# Substitutions in an antibody Fv against a YlmC/YmxH family sporulation protein

Target, a YlmC/YmxH family sporulation protein from Eubacteriales: MNISMEQLRYKEVVSLADGTRFGYVGDLEVDTDLGQVTALIIPGRPRLLGLLGREPDRTIPWSAVRRFGEDIVLADLPGQRGD

Starting Fv (VH and VL, each numbered sequentially): VH: QVQLQESGPGLVKPSETLSLTCTVSGGSISGSYYDWGWIRQPPGKGLEWIGSIDVPRNTNYNPSLKSRVTISVDTSKNQFSLKMNSMTAADTAVYYCARELVKKRKGPESKILIYFAYWGQGTLVTVSS VL: QSALTQPPSVSGAPGQRVAISCTGSSANISKGFAVHWYQQLPRTAPKLLIYGTNQRQSGVPDRFSGSQSGTSASLVITGLQPEDEADYFCQSLDFSTQSSVFGTGTKVTVL

Modelled complex:
Amino acid sequence: MNISMEQLRYKEVVSLADGTRFGYVGDLEVDTDLGQVTALIIPGRPRLLGLLGREPDRTIPWSAVRRFGEDIVLADLPGQRGD
Amino acid sequence: QVQLQESGPGLVKPSETLSLTCTVSGGSISGSYYDWGWIRQPPGKGLEWIGSIDVPRNTNYNPSLKSRVTISVDTSKNQFSLKMNSMTAADTAVYYCARELVKKRKGPESKILIYFAYWGQGTLVTVSS
Amino acid sequence: QSALTQPPSVSGAPGQRVAISCTGSSANISKGFAVHWYQQLPRTAPKLLIYGTNQRQSGVPDRFSGSQSGTSASLVITGLQPEDEADYFCQSLDFSTQSSVFGTGTKVTVL
């Protein structure tokens, strides 16, 4: 089964533990030796419309990706709290 | 409109392996962002989730059944299947296949929605001793 | 907890209000996860009734409503009709086991 980068960019990565939102997929990491995706990249958000720079990019290891939904990627990552 | 239909034997001998197939029509199994699940219901009892297979082909199984269950997908036939080893009389049940939807609730409060929107009609599997 | 707890049965006369509780734990009924409800008429497959805690599936009458608070959820049927006589199951995800879990089931009897 295949998914395009266009489809992927419209999905928000969310913690399976508690629904914490990590942001939208913006890029991929690929192992070119194996031809395999190794991570999803969530671009850092601009601070104050970019005037104070940007937050760091977040790398979601492919091993943490559990499910793809219509508008969501569920990842096995800790949330903000255990609630 | 998506429809699901279970097929397979209605009778299985004890210790043998159950093999069921769910045929999906009115939609593509390979072109969707849906999970595909198996649920069973012993006569007169409640629903028990057996397992699901998702788009990347990850499987999640009910821990109580995990050691003897395999779920697989055949995209060329638009089908997914259940294999359950070492059947006993306690496994006598109606077996349902279902399409599981995975999404989030729109709006400011985020909730994860994982639910079974479409069900097959079910097939009774009897394990005769 | 491998199942969500529901009362075994509830009953009401036509036109009355009945409520069905669904009780779990913080591992399966929580702020981050929605509860869903299924109706099973006699000798038929379950049918999705309420999803996302309180959203009615297409074709479901507005006399059915759902809610969720704490580690519990509730399905309410107002204006009870004879065709509402069925078994009702709640369902959520248990994130500690990554398992879909169903409630024990409630038989609604219309008197």

All structures and binding outcomes described here were computed, and none was measured.

## VH Asn58→Tyr/Ile114→Glu

In the starting design, the first baseline, VH Asn58 in CDR-H2 hydrogen-bonded to the backbone of target Arg66, and VH Ile114 in CDR-H3 lay against target Arg67. Compared with the baseline, the two substitutions produced far looser predicted binding.

The variant could not be placed reliably on the target, so its contacts offered no explanation. It was not carried forward.

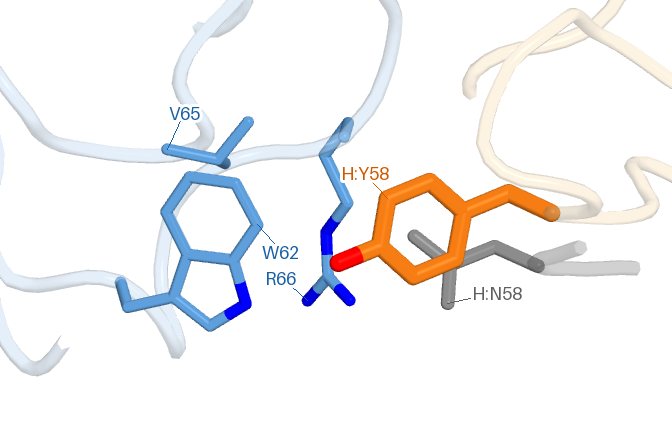
VH Asn58→Tyr with target Trp62, Val65 and Arg66, showing the old side chain in gray, the new one in orange and target residues in blue. Only one of the repeated predictions is pictured each time, with dashes for its possible hydrogen bonds; only those that persist from model to model count as bonds in the text.

## VH Tyr33→Asn/Lys104→Phe

VH Tyr33 in CDR-H1 touched target Ile3, Lys11, Gly69 and Glu70 and hydrogen-bonded to Gln7. VH Lys104 in CDR-H3 formed a salt bridge with target Glu12, a hydrogen bond with Tyr24 and a backbone hydrogen bond with Asp71. The Fv bearing both substitutions was predicted to outperform the baseline, and replaced it.

VH Asn33 touched only target Glu70. VH Phe104 kept the backbone bond and settled against target Val14, Arg21 and Ile72. Elsewhere, VH Asp54 gained a hydrogen bond to the target Phe68 backbone, and VH Lys103 a salt bridge with target Glu70. Covering nonpolar surface may have repaid the lost polar contacts, although neither substitution was tested alone.

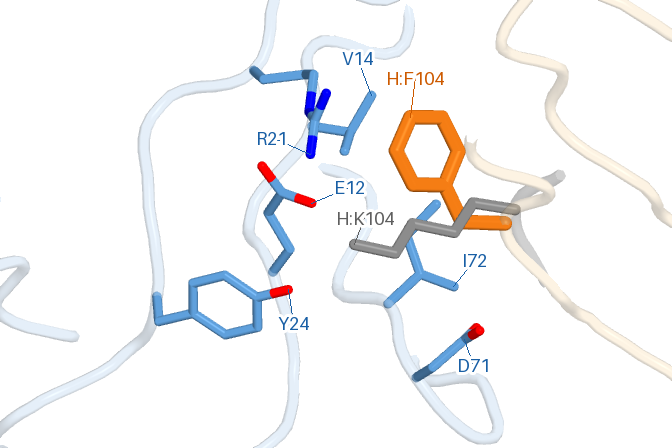
VH Lys104→Phe with target Glu12, Val14, Arg21, Tyr24, Asp71 and Ile72.

## VH Lys106→Arg

VH Lys106 in CDR-H3 hydrogen-bonded to target Tyr24. Set against the baseline, the arginine variant was a stronger predicted binder and became the new baseline.

VH Arg106 kept that bond, formed salt bridges with target Glu12 and Asp71, and hydrogen-bonded to the Asp71 backbone. It also rested against target Arg21 despite their like charges. The broad guanidinium group can engage several acceptors at once, which probably suited this acidic pocket.

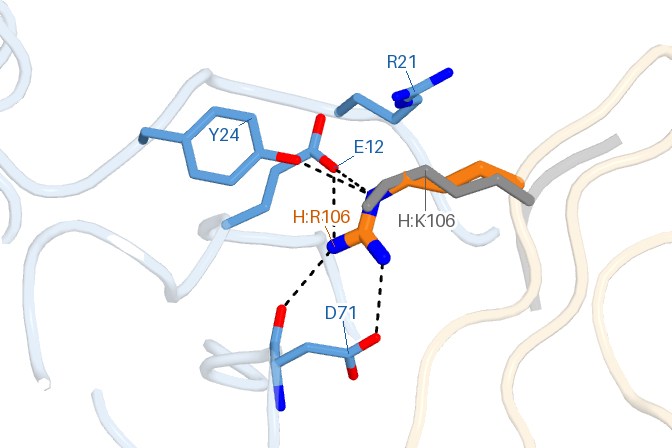
VH Lys106→Arg with target Glu12, Arg21, Tyr24 and Asp71.

## VH Val55→Leu/Pro56→Val

In CDR-H2, VH Val55 touched target Met1 and Ile3, and VH Pro56 touched target Ile3 and Phe68. With both substitutions in place, predicted binding rose, and the pair joined the baseline.

VH Leu55 contacted target Ile3, Lys11 and Phe68, while VH Val56 added target Trp62 to the proline's contacts. Hydrogen bonds appeared from VH Asn33 to target Lys11 and from VH Ser52 to target Arg67, although VH Lys103 lost its salt bridge. Together, the aliphatic side chains probably fitted this hydrophobic patch better.

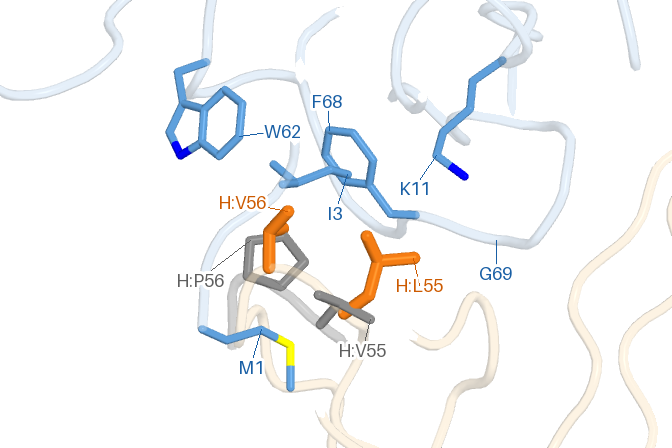
VH Val55→Leu/Pro56→Val with target Met1, Ile3, Lys11, Trp62 and Phe68.

## VH Arg106→Thr

VH Arg106 linked target Glu12, Tyr24 and Asp71. Threonine here produced looser predicted binding than the baseline, and arginine was retained.

VH Thr106 only grazed target Arg21, and VH Val56 lost contact with target Trp62. A short, neutral side chain presumably could not reach or complement the acidic pocket.

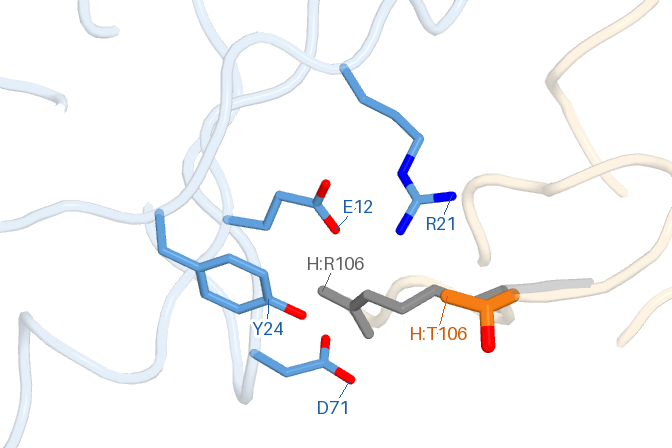
VH Arg106→Thr with target Glu12, Arg21, Tyr24 and Asp71.

## VH Lys103→Arg/Phe104→Asp

VH Lys103 lay against target Glu70, and VH Phe104 covered target Val14, Arg21 and Ile72. The doubly substituted Fv underperformed the baseline in the prediction and was set aside.

VH Arg103 formed a salt bridge with target Glu70, and VH Asp104 formed one with target Arg21. However, the aspartate sat near the like-charged target Glu12 and gave up the ring's nonpolar contacts, and VH Arg106 lost its bond to the target Asp71 backbone. These costs may have outweighed the new ion pairs.

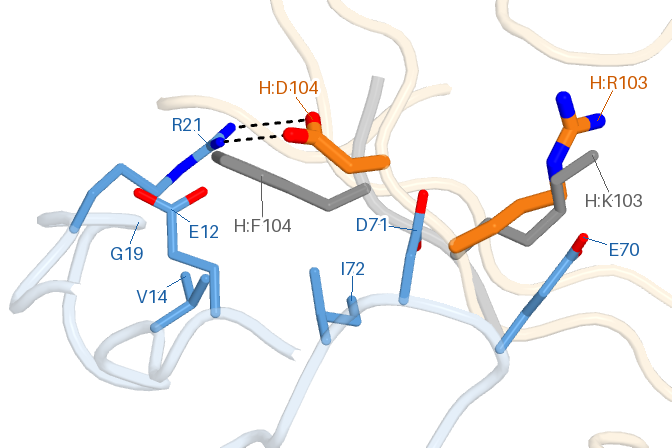
VH Lys103→Arg/Phe104→Asp with target Glu12, Val14, Arg21, Glu70, Asp71 and Ile72.

## VH Asn58→Ala/Val102→Met

VH Asn58 now only skirted target Trp62 and Val65 through Phe68. VH Val102 in CDR-H3 touched target Gly69 and shared a main-chain hydrogen bond with Glu70. Relative to the baseline, this variant was a much weaker predicted binder and was dropped.

VH Ala58 made no lasting contact. VH Met102 kept the valine's interactions and also reached target Arg67, Phe68, Ile72 and Leu74. CDR-H2 contacts shifted: VH Ser52 lost its bond to target Arg67, and VH Leu55 exchanged target Ile3 for Met1. Either crowding by methionine or loss of the asparagine could have disturbed that loop.

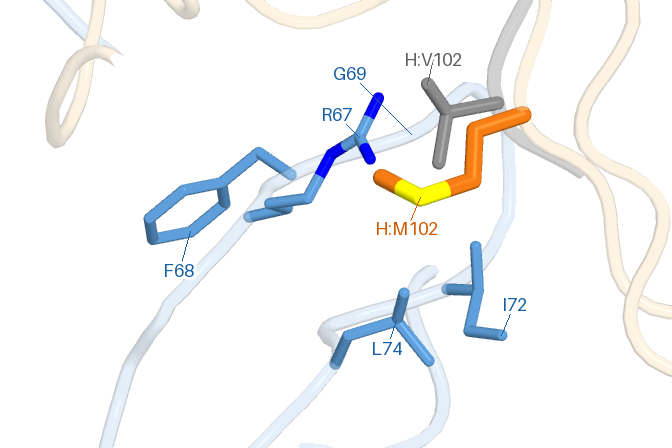
VH Val102→Met with target Arg67, Phe68, Gly69, Ile72 and Leu74.

## VH Asp54→Gly

VH Asp54 in CDR-H2 lay against target Phe68 and hydrogen-bonded to its backbone. With glycine in place, predicted binding fell below the baseline, so aspartate stayed.

VH Gly54 merely brushed target Met1. VH Ser52 lost its bond to target Arg67, and VH Val56 left target Ile3. The aspartate probably anchored the loop to the target strand, which a flexible residue without a side chain could not do.

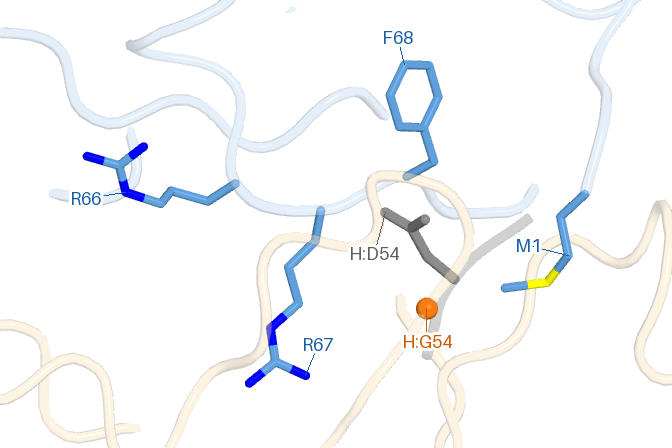
VH Asp54→Gly with target Met1, Arg66, Arg67 and Phe68.

## VL Gln98→Lys

VL Gln98 in CDR-L3 touched target Leu16. Lysine gave predicted binding equivalent to the baseline and was not adopted.

VL Lys98 kept that contact and added target Arg66 but formed no salt bridge. Either long side chain seemed adequate beside the leucine.

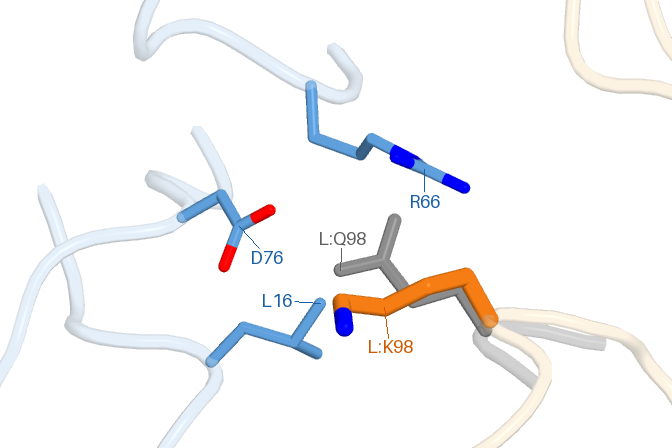
VL Gln98→Lys with target Leu16, Arg66 and Asp76.

## VH Val102→Leu/Lys103→Met

VH Val102 and VH Lys103 sat against the target loop at Gly69 and Glu70, respectively. The Fv bearing leucine and methionine was predicted to underperform the baseline, which was kept.

VH Leu102 preserved the main-chain bond and added target Arg67, Ile72 and Leu74, whereas VH Met103 made only glancing contact with the target. VH Ser52 again lost its bond to target Arg67. Extra bulk at VH 102 may have been disruptive, but removing a positive charge beside target Glu70 could also explain the result.

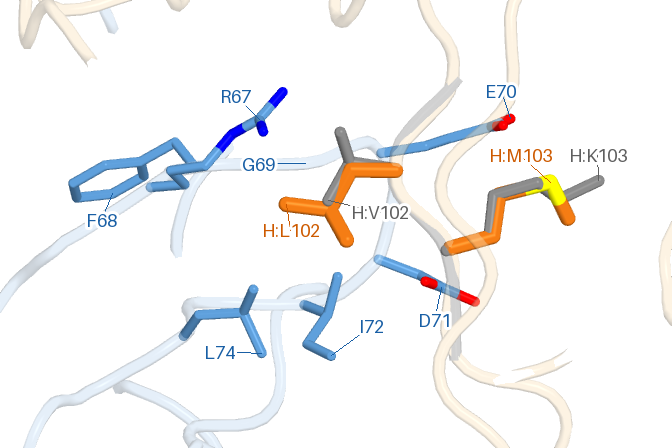
VH Val102→Leu/Lys103→Met with target Arg67, Gly69, Glu70, Ile72 and Leu74.

## VL Gly32→Tyr

VL Gly32 in CDR-L1 had no persistent contact with the target. The tyrosine variant was predicted to bind about as well as the baseline and was not kept.

VL Tyr32 reached target Asp18. An aromatic ring against a charged loop residue probably buried little useful surface.

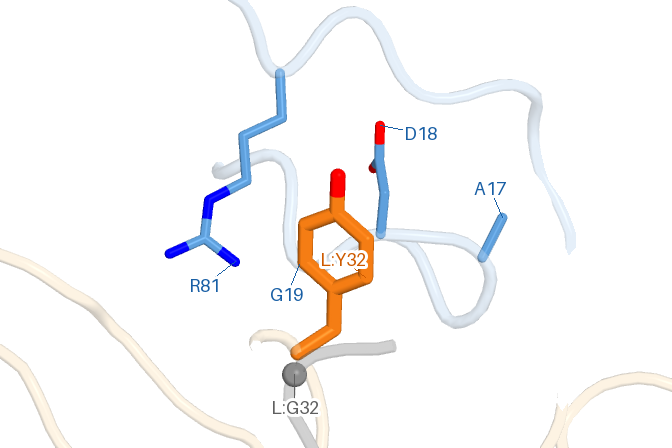
VL Gly32→Tyr with target Ala17, Asp18 and Gly19.

## VH Leu101→Arg

VH Leu101 in CDR-H3 made only marginal contact with target Glu70. With arginine in place, predicted binding stayed level, and the baseline was unchanged.

VH Arg101 formed a salt bridge with target Glu70. The cost of stripping water from both charges may have cancelled the gain.

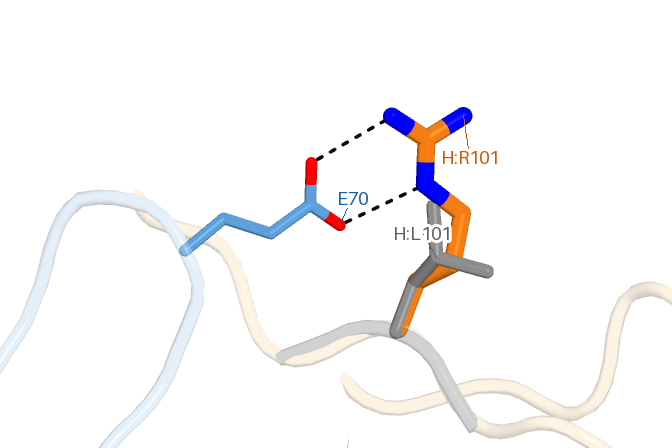
VH Leu101→Arg with target Glu70.

## VH Phe104→Leu

VH Phe104 contacted target Val14, Arg21 and Ile72, with a backbone hydrogen bond to Asp71. Leucine produced predicted binding comparable to the baseline, and phenylalanine was retained.

VH Leu104 kept all but the Val14 contact. VH Val102 gained target Ile72, while VL Phe95 lost target Leu16. The site apparently did not require an aromatic ring when another hydrophobic side chain filled it.

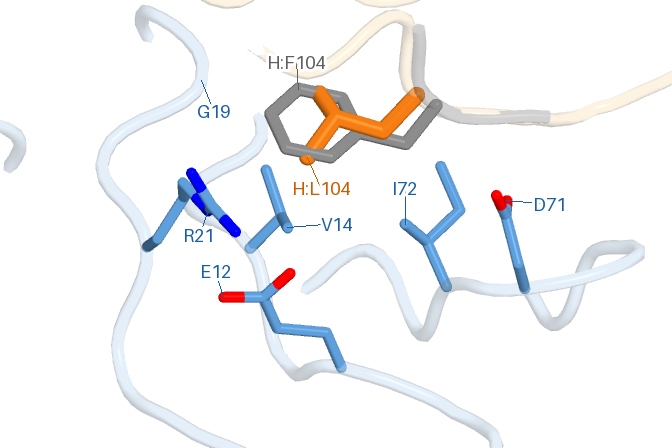
VH Phe104→Leu with target Val14, Arg21, Asp71 and Ile72.

## VH Glu100→Leu/Arg106→Lys

VH Glu100 in CDR-H3 formed a salt bridge with target Arg67, and VH Arg106 formed salt bridges with target Glu12 and Asp71. The Fv bearing both substitutions was predicted to fall far short of the baseline and was discarded.

VH Leu100 had no stable target contact, and VH Lys106 kept only the bond to target Tyr24. Lysine had already compared unfavorably with arginine here, and removing a countercharge from target Arg67 probably deepened the loss.

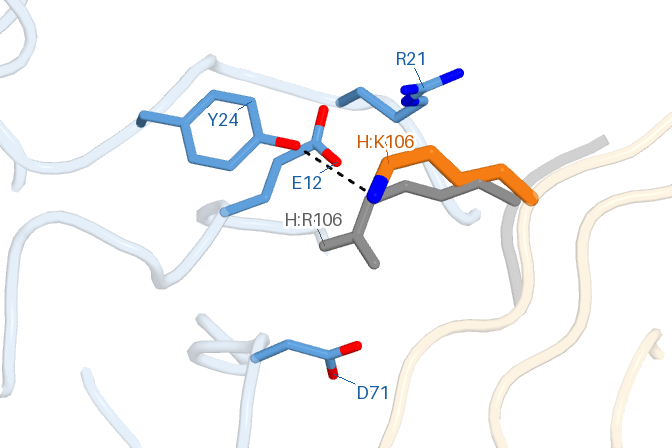
VH Arg106→Lys with target Glu12, Arg21, Tyr24 and Asp71.

## VH Asn60→Thr

VH Asn60 in CDR-H2 hydrogen-bonded to the backbone of target Arg66. Set against the baseline, the threonine variant was an equivalent predicted binder and was not carried forward.

VH Thr60 lost the bond and only brushed target Arg66 and Arg67, suggesting that this hydrogen bond contributed little.

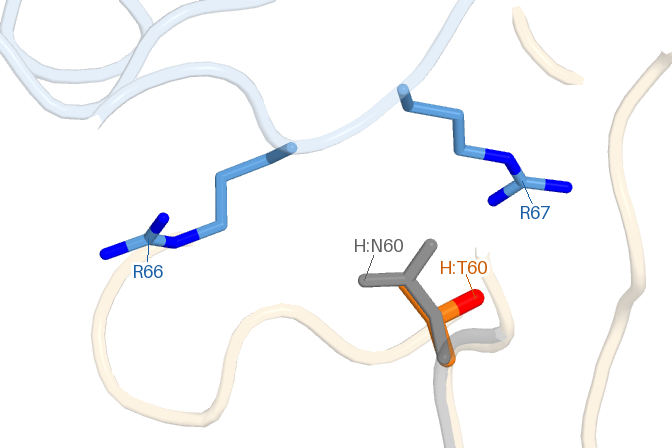
VH Asn60→Thr with target Arg66 and Arg67.

## The final design and what the predictions favor

The best design carried VH Tyr33→Asn/Val55→Leu/Pro56→Val/Lys104→Phe/Lys106→Arg, with VL unchanged. Its interface was modelled with confidence, and it was predicted to bind far better than the starting Fv.

Final Fv: VH: QVQLQESGPGLVKPSETLSLTCTVSGGSISGSNYDWGWIRQPPGKGLEWIGSIDLVRNTNYNPSLKSRVTISVDTSKNQFSLKMNSMTAADTAVYYCARELVKFRRGPESKILIYFAYWGQGTLVTVSS VL: QSALTQPPSVSGAPGQRVAISCTGSSANISKGFAVHWYQQLPRTAPKLLIYGTNQRQSGVPDRFSGSQSGTSASLVITGLQPEDEADYFCQSLDFSTQSSVFGTGTKVTVL

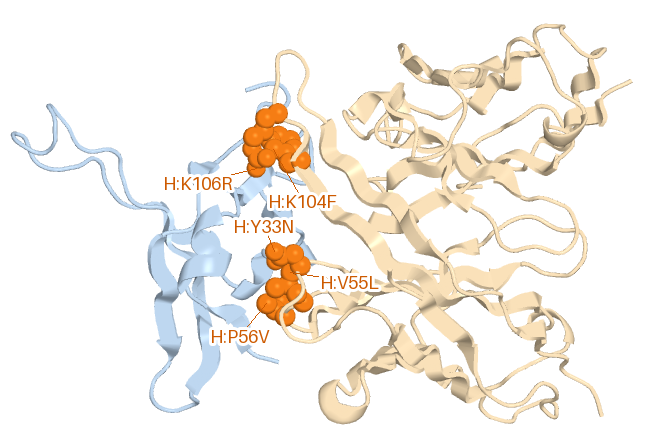
The final complex, with the target in pale blue, the Fv in pale orange and side chains that differ from the start as orange spheres.

The predictions favored arginine at VH 106, over lysine or threonine, for the pocket formed by target Glu12, Tyr24 and Asp71. Beside it, phenylalanine or leucine at VH 104 suited target Arg21 and Ile72. The patch around target Ile3, Trp62 and Phe68 favored the aliphatic pair VH Leu55 and Val56, with VH Asp54 holding the target Phe68 backbone. The best model also met target Arg67 with the acidic VH Asp35 and Glu100 and a hydrogen bond from VH Ser52, while the compact VH Val102 paired main chains with target Glu70.

The predictions argued against glycine at VH 54. With less certainty, because these changes came in pairs, they also disfavored aspartate at VH 104, larger residues at VH 102, and replacing VH Asn58, Glu100, Lys103 or Ile114. The substitutions tried at VH 60, VH 101, VL 32 and VL 98 were tolerated but brought no predicted gain, even when they added a contact or a salt bridge.